# Designing a minibinder for a DUF3870 protein

A leucine sits on a loop of the DUF3870 domain-containing protein from Synergistales, a hydrophobic side chain between a valine and an aspartate. This protein is our target, and the binder is a 63-residue chain with three helices.

Target: MGENTVFLAAYARLPQDIAAYGLYKSVGVYAEVEVDTGVIIEADVSFYSQVSINMIRAILKGKNIVLDREVILKAFESRYWGGGRKAVITAVKRLFERYDEVMEQLERDPIPDLTDEYRL

Starting binder: QSRSSRWYIYYKLLKEAAKYKDLEEGLKEVEELLKEAKDPDEKEVLEKAIEILKKIIEARKSQ

This is the structural model for those sequences.
Amino acid sequence: MGENTVFLAAYARLPQDIAAYGLYKSVGVYAEVEVDTGVIIEADVSFYSQVSINMIRAILKGKNIVLDREVILKAFESRYWGGGRKAVITAVKRLFERYDEVMEQLERDPIPDLTDEYRL
Amino acid sequence: QSRSSRWYIYYKLLKEAAKYKDLEEGLKEVEELLKEAKDPDEKEVLEKAIEILKKIIEARKSQ
């Protein structure tokens, strides 16, 4: 399952007025994507509220990182009203761009095929 | 053909399909490319892309 996946991370700056927790200047959004389908199979965020984490995961998991960009952004715009909302949406847009960047880089500098000896 | 080369091909096919609001139009375009493909490796990739697009389209119809 994980053999044809990539890990992506993207970040956006948090507003100073929500720095009440004091630990972070940015929010990170993370995804594991199955490359041959574009499906987001895991997602995460650098918040510590489990409710916030669960909502962000629920919107992203199962979506297609190429085909569902508008659907994902609309879901955040309608459903996510927590602190750092603008930063989360910005980070999600950057996650889409990160996938584009990774795929273009792999075209320019392909990874050789792996054998069973190099698997987990 | 390397794994990452196949990954890029799948990505480009999805990007092309994303240009259409109707995924079925994107599927038709990929099917036309398959008809014109002469390289067996290109044919294999296009057939996989068609399979993937059909699964996505069918899953969305059942929701």
């Amino acid at each position: 399952m994980g053999e044809n996946t990539v890990f992506l991370a993207a970040y956006a700056r948090l507003p100073q007025d929500i720095a009440a927790y004091g630990l972070y200047k940015s929010v990170g959004v993370y995804a594991e994507v199955e490359v041959d389908t574009g499906v987001i199979i895991e997602a995460d965020v650098s918040f510590y509220s489990q409710v916030s984490i669960n909502m962000i995961r629920a919107i992203l998991k199962g979506k297609n990182i190429v085909l569902d960009r508008e659907v994902i952004l609309k879901a955040f715009e309608s459903r996510y009203w927590g602190g750092g909302r603008k930063a989360v949406i910005t980070a999600v847009k950057r996650l889409f761009e990160r996938y584009d960047e990774v795929m273009e880089q792999l075209e320019r500098d392909p990874i050789p095929d792996l054998t069973d000896e190099y698997r987990l | 053909q390397s794994r990452s080369s196949r990954w890029y091909i799948y990505y480009k096919l999805l990007k092309e399909a994303a240009k259409y609001k109707d995924l079925e139009e994107g599927l038709k375009e990929v099917e036309e490319l398959l008809k014109e493909a002469k390289d067996p490796d290109e044919k294999e990739v296009l057939e996989k892309a068609i399979e993937i697009l059909k699964k996505i389209i069918e899953a969305r119809k059942s929701q």

That leucine, Leu67, initially meets the binder's Leu14 and Ile56, while the binder's first helix also lies against the target helix bearing Asp100, Met103 and Glu104. Every structure and binding outcome here is computed, not measured. Each design is built on and compared with the best so far, called the reference.

## S5M, W7I and R60Q

What happens when both ends of the binder change? Binding is predicted to improve, and this design becomes the reference. Ile7 keeps the tryptophan's contacts with target Val35 and Leu106 but not Asn4 and Val6. Gln60 trades a salt bridge with target Asp68 for hydrogen bonds to it and the Leu67 backbone. Met5 has no lasting partner. The pose also shifts, pairing binder Lys12 with target Glu104, and no single replacement can take the credit.

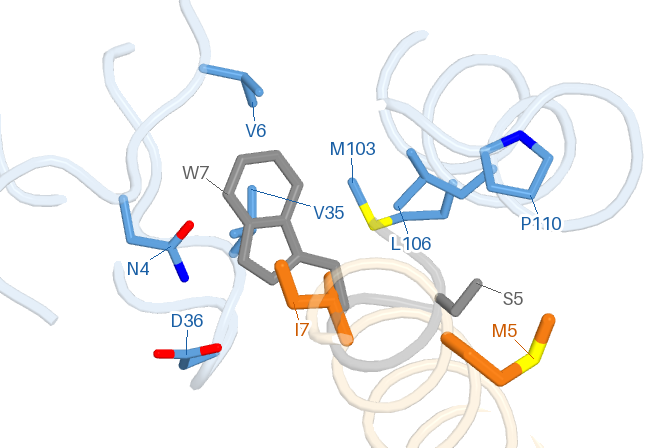
W7I and S5M near target Val35, Leu106 and Pro110, with old side chains gray, new ones orange and target residues blue. Here and below, any dashes link polar atoms that lie close in one sampled model; the description keeps to bonds found in a majority of the models.

## L14V, A18V and I56M

Are hydrophobic side chains interchangeable here? These replacements are predicted to impair binding severely. Binder Leu14 and Ile56 both lie against target Leu67 in the reference, and Ala18 grazes it. The variant cannot be placed reliably, so a poorer fit is only an inference.

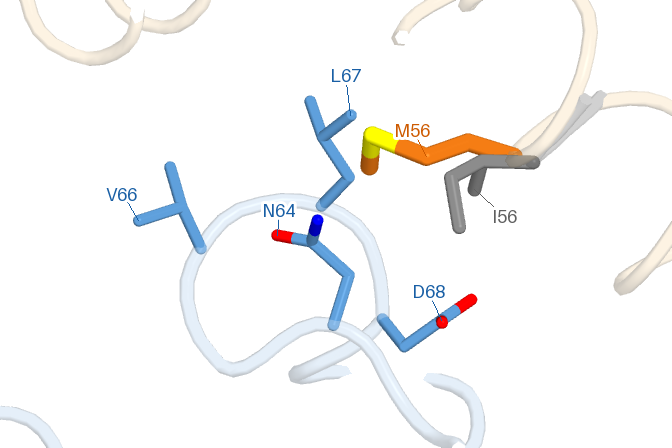
I56M laid onto the earlier pose, beside target Asn64 and Leu67.

## Y8A and L53A

What does trimming to alanine do? Predicted binding is greatly impaired, and the pose becomes uncertain. Alanine presumably cannot replace binder Tyr8's hydrogen bonds to target Glu104 and Glu107, or binder Leu53's contact with target Leu67.

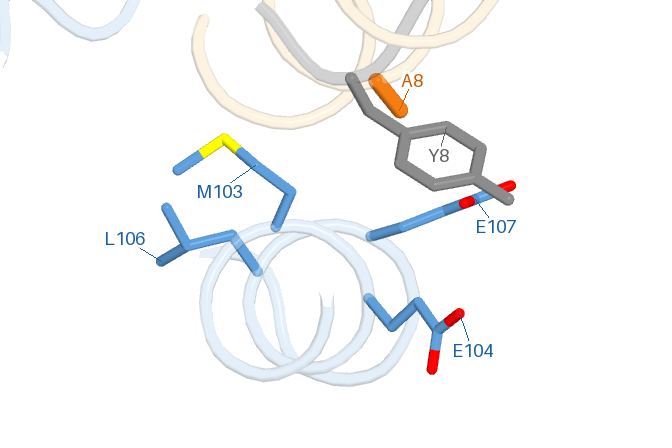
Y8A opposite target Met103, Glu104 and Glu107.

## L14W, L53G and I56V

Suppose one side chain grows while two shrink? The prediction is a large impairment of binding. All three original binder residues touch target Leu67. Redistributing their bulk may spoil that fit, though no dependable pose shows how.

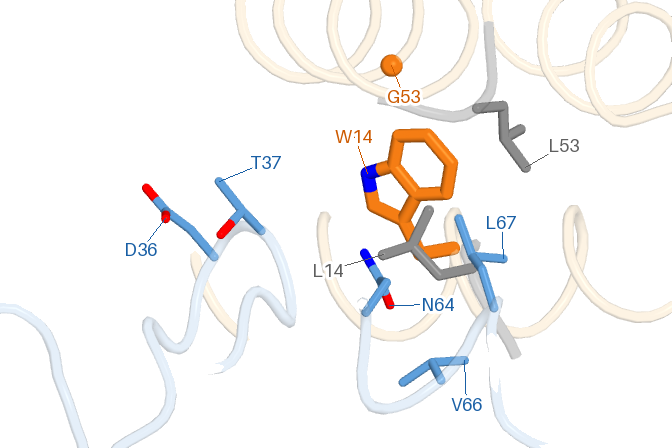
L14W and L53G around target Val66 and Leu67.

## Y8F and L14A

How does the first helix fare with a hydroxyl removed and a leucine shortened? Binding is predicted to be heavily impaired, with no trustworthy pose. Phe8 cannot hydrogen-bond to the target's glutamates, and Ala14 offers less surface to target Val66 and Leu67. Either loss could matter.

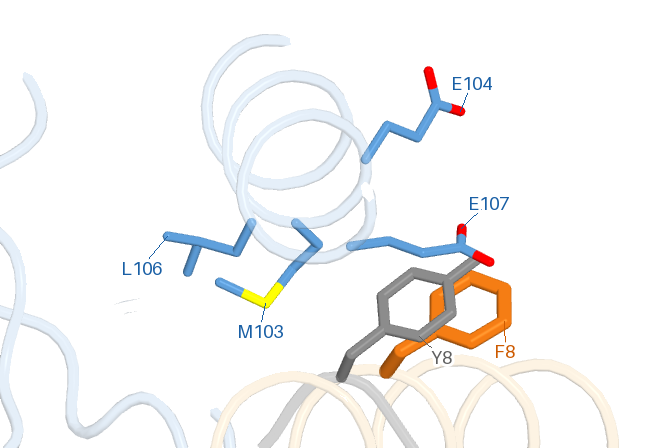
Y8F beside target Glu104 and Glu107.

## A59R and K61R

What do arginines near the binder's tail do? They are predicted to improve binding and are carried forward. Where alanine had no stable partner, Arg59 forms a salt bridge with target Asp68, hydrogen-bonds to the Gly62 backbone and leans on Lys63. Position 61 stays unengaged, so Arg59 is the likelier contributor, though it is not tested alone.

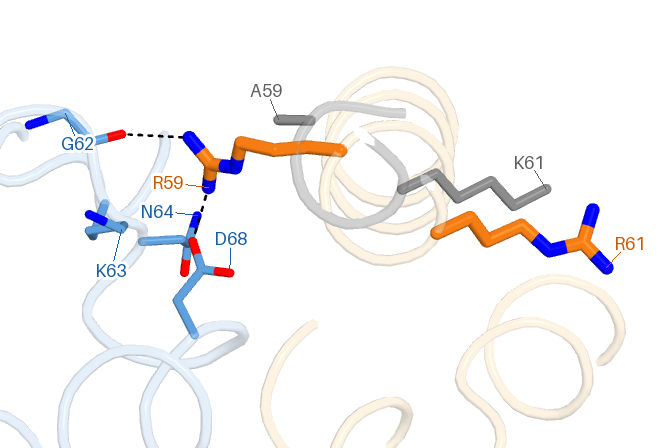
A59R and K61R with target Gly62, Lys63 and Asp68.

## S4N and A17V

What if two small residues in the first helix grow? Predicted binding improves, giving a new reference. Val17 reaches target Leu67, which may outweigh the loss of Ser4's hydrogen bond to the target's Ile111 backbone. Binder Tyr10 and Lys48 also gain hydrogen bonds to the backbones of target Thr37 and Asp36, respectively.

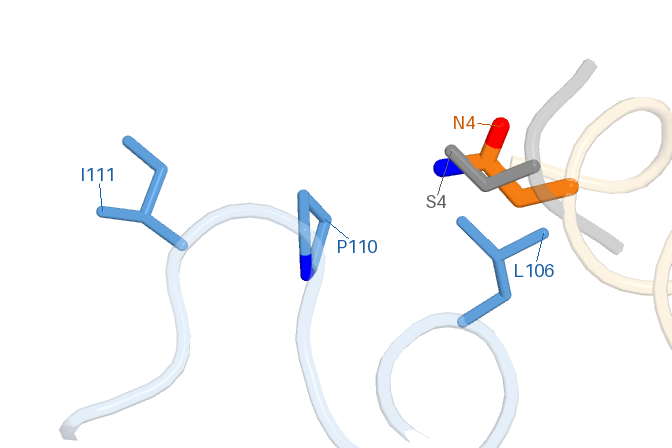
S4N near target Leu106, Pro110 and Ile111.

## Y8H, L14T and I56Y

Does a more polar interface suit the target? This one is predicted to impair binding. Tyr56 adds hydrogen bonds to target Asp68 and the Asn64 backbone, but His8 retains only target Glu107, losing Met103 and Glu104. Thr14 keeps the leucine's hydrophobic partners, probably suiting them less well.

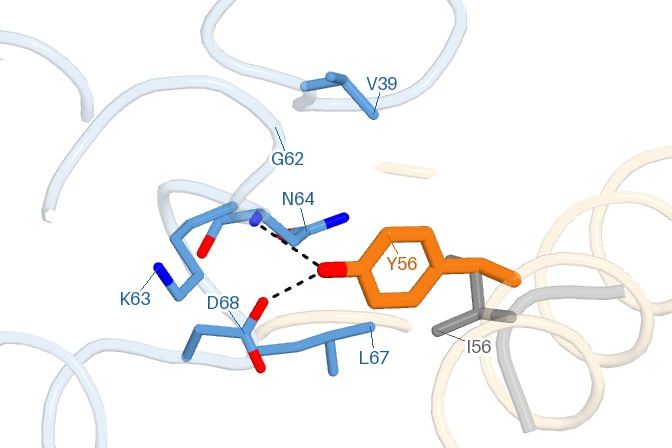
I56Y near target Asn64, Leu67 and Asp68, with the old binder laid onto the new pose.

## K12A and I56Q

What follows from removing a charge and adding an amide? The pair is predicted to impair binding sharply. Ala12 forfeits the salt bridge to target Glu104, which also loses its hydrogen bond from binder Tyr8. Gln56 bonds to target Asp68, but binder Gln60 stops doing so, perhaps cancelling the gain.

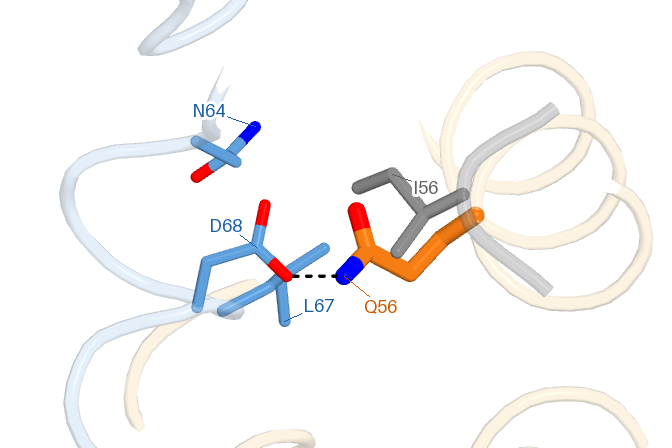
I56Q beside target Leu67 and Asp68.

## I7K and L23F

How about a lysine in the first helix and a ring in the second? Together they are predicted to impair binding. Phe23 meets target Leu67 more fully, while Lys7 takes over binder Arg3's hydrogen bond to target Asn4. The cost may lie in putting a charge against the target's hydrophobic Val35 and Leu106.

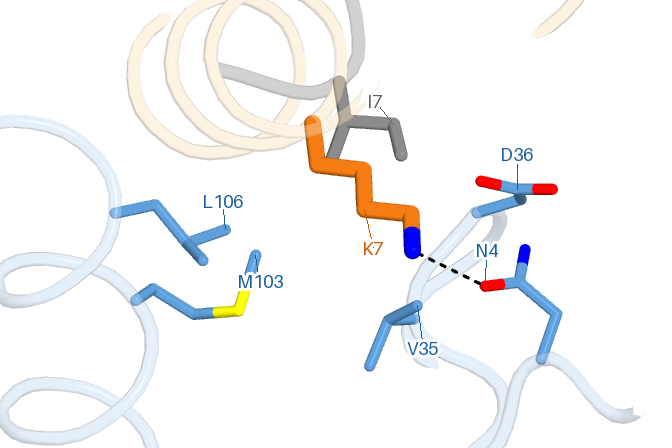
I7K among target Asn4, Val35 and Leu106.

## N4Y, I7K and K12H

And that lysine in different company? Predicted binding is strongly impaired. Lys7 lacks isoleucine's contact with target Leu106, and Tyr4 merely brushes target Glu107. His12 exchanges the salt bridge to target Glu104 for a hydrogen bond to Glu107. Binder Tyr8 also leaves Glu104, suggesting that this target glutamate matters.

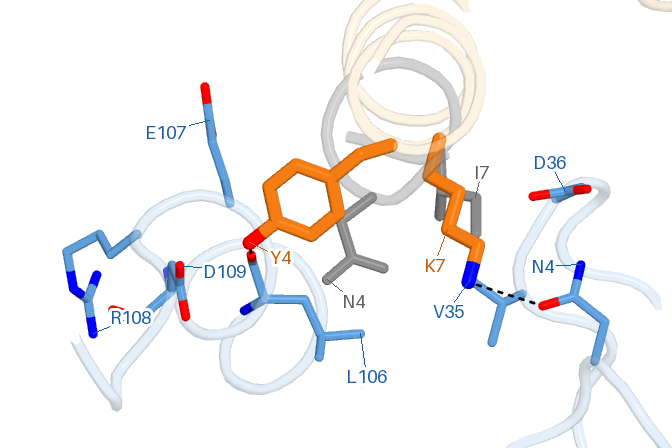
I7K and N4Y with target Asn4, Val35 and Glu107.

## K48Y, I56F and R59N

What if the third helix becomes more aromatic and less positive? These replacements are predicted to impair binding. Tyr48 preserves the contacts with target Asp36, and Phe56 extends to target Asp68. That aspartate, however, loses binder Arg59's salt bridge and Gln60's hydrogen bond, for which a ring is probably a poor substitute.

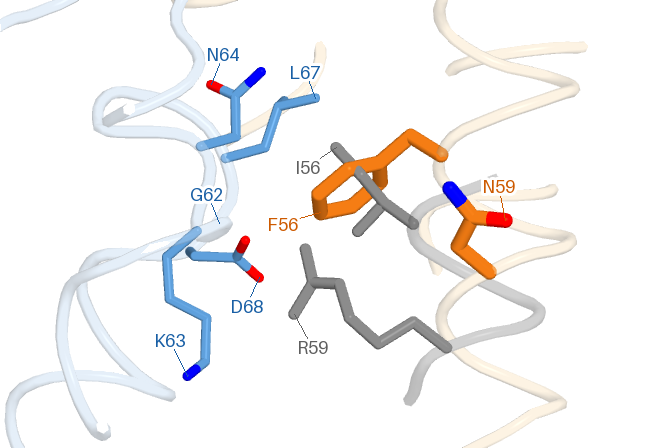
I56F and R59N near target Asn64, Leu67 and Asp68.

## D22T and I56T

What do threonines in a loop and the third helix bring? They are predicted to improve binding, and both stay. Position 22 remains off the interface, while Thr56 keeps target Leu67 but releases Asn64. Binder Asn4, Leu23 and Arg59 settle against target Leu106, Leu67 and Lys63, respectively, so the benefit may be indirect.

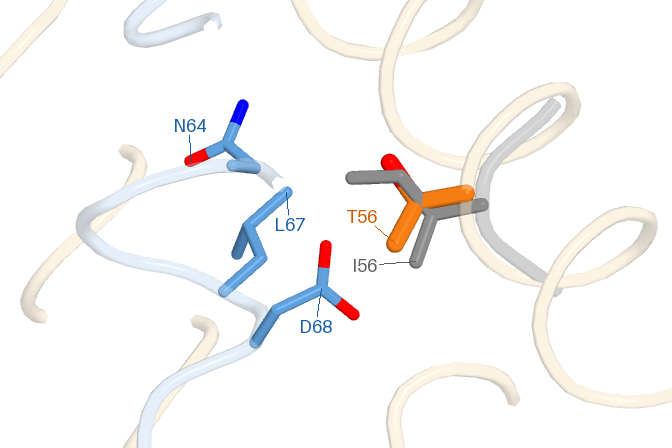
I56T beside target Asn64, Leu67 and Asp68.

## Y8M and L53M

Can methionine stand in for tyrosine and leucine? A major impairment of binding is predicted. Met8 still touches target Met103 and Glu107 but lacks tyrosine's hydrogen bonds to the glutamates, and Met53 hardly reaches target Leu67. Both losses plausibly contribute.

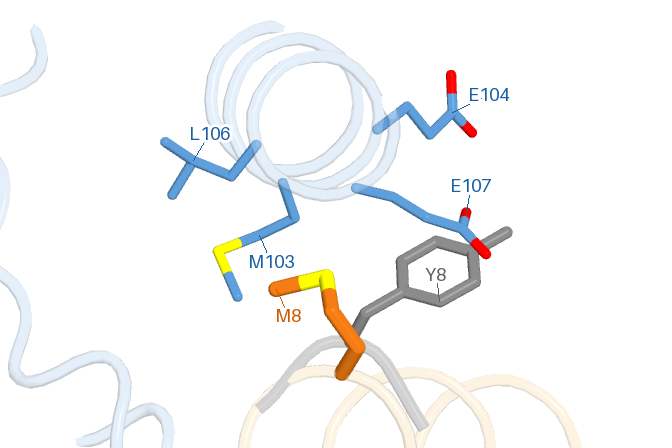
Y8M facing target Met103, Glu104 and Glu107.

## R3Y and L14E

What does a less positive first helix do? It is predicted to impair binding severely here, leaving the pose unresolved. In the reference, binder Arg3 hydrogen-bonds to target Asn4, and binder Leu14 covers target Val66 and Leu67. Burying glutamate against those hydrophobic residues would likely be costly.

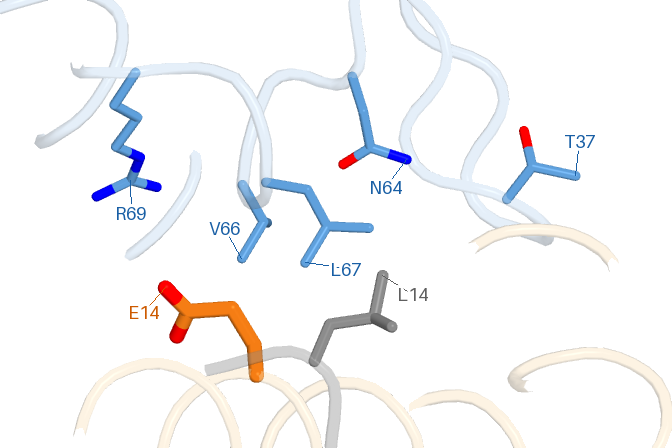
L14E laid onto the earlier pose, near target Val66 and Leu67.

## E31Q, E42M and K48F

What if three charged residues turn neutral? Binding is predicted to improve, and the replacements are kept. Phe48 rests against target Asp36 without lysine's hydrogen bond or salt bridge, and binder Arg3 leaves target Asn4 to pair with that aspartate. Binder positions 31 and 42 stay off the interface, so contacts do not explain any part they play.

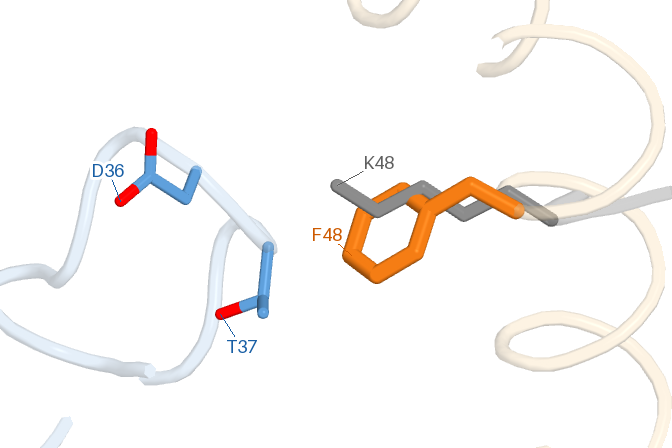
K48F beside target Asp36 and Thr37.

## What this target wants from a binder

This last design is the best overall, predicted to bind far better than the start, with a confidently modelled interface. It carries S4N, S5M, W7I, A17V, D22T, E31Q, E42M, K48F, I56T, A59R, R60Q and K61R.

Final binder: QSRNMRIYIYYKLLKEVAKYKTLEEGLKEVQELLKEAKDPDMKEVLEFAIEILKKTIERQRSQ

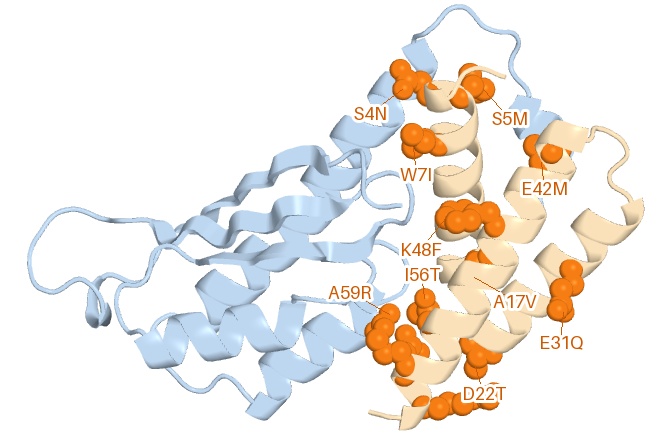
The final complex, with the target pale blue, the binder pale orange and side chains that differ from the start as orange spheres.

The predictions favor a mostly hydrophobic cradle for target Leu67, formed by binder Leu14, Val17, Leu23, Leu53 and the compact Thr56. They also favor a modest hydrophobic residue at binder position 7, against target Val35 and Leu106.

The target's acidic residues are best met by hydrogen-bond donors and positive charges. Binder Tyr8 and Lys12 serve target Glu104, with the tyrosine also reaching Glu107. Binder Arg59 and Gln60 serve target Asp68, and binder Arg3 pairs with target Asp36. Binder Tyr11 and Lys15 engage target Asp100, though neither is varied.

The predictions discourage charge at binder positions 7 and 14, and giving up Tyr8, Lys12, Leu14, Leu53 or Arg59. Because every design combines replacements, these preferences for individual positions remain inferences.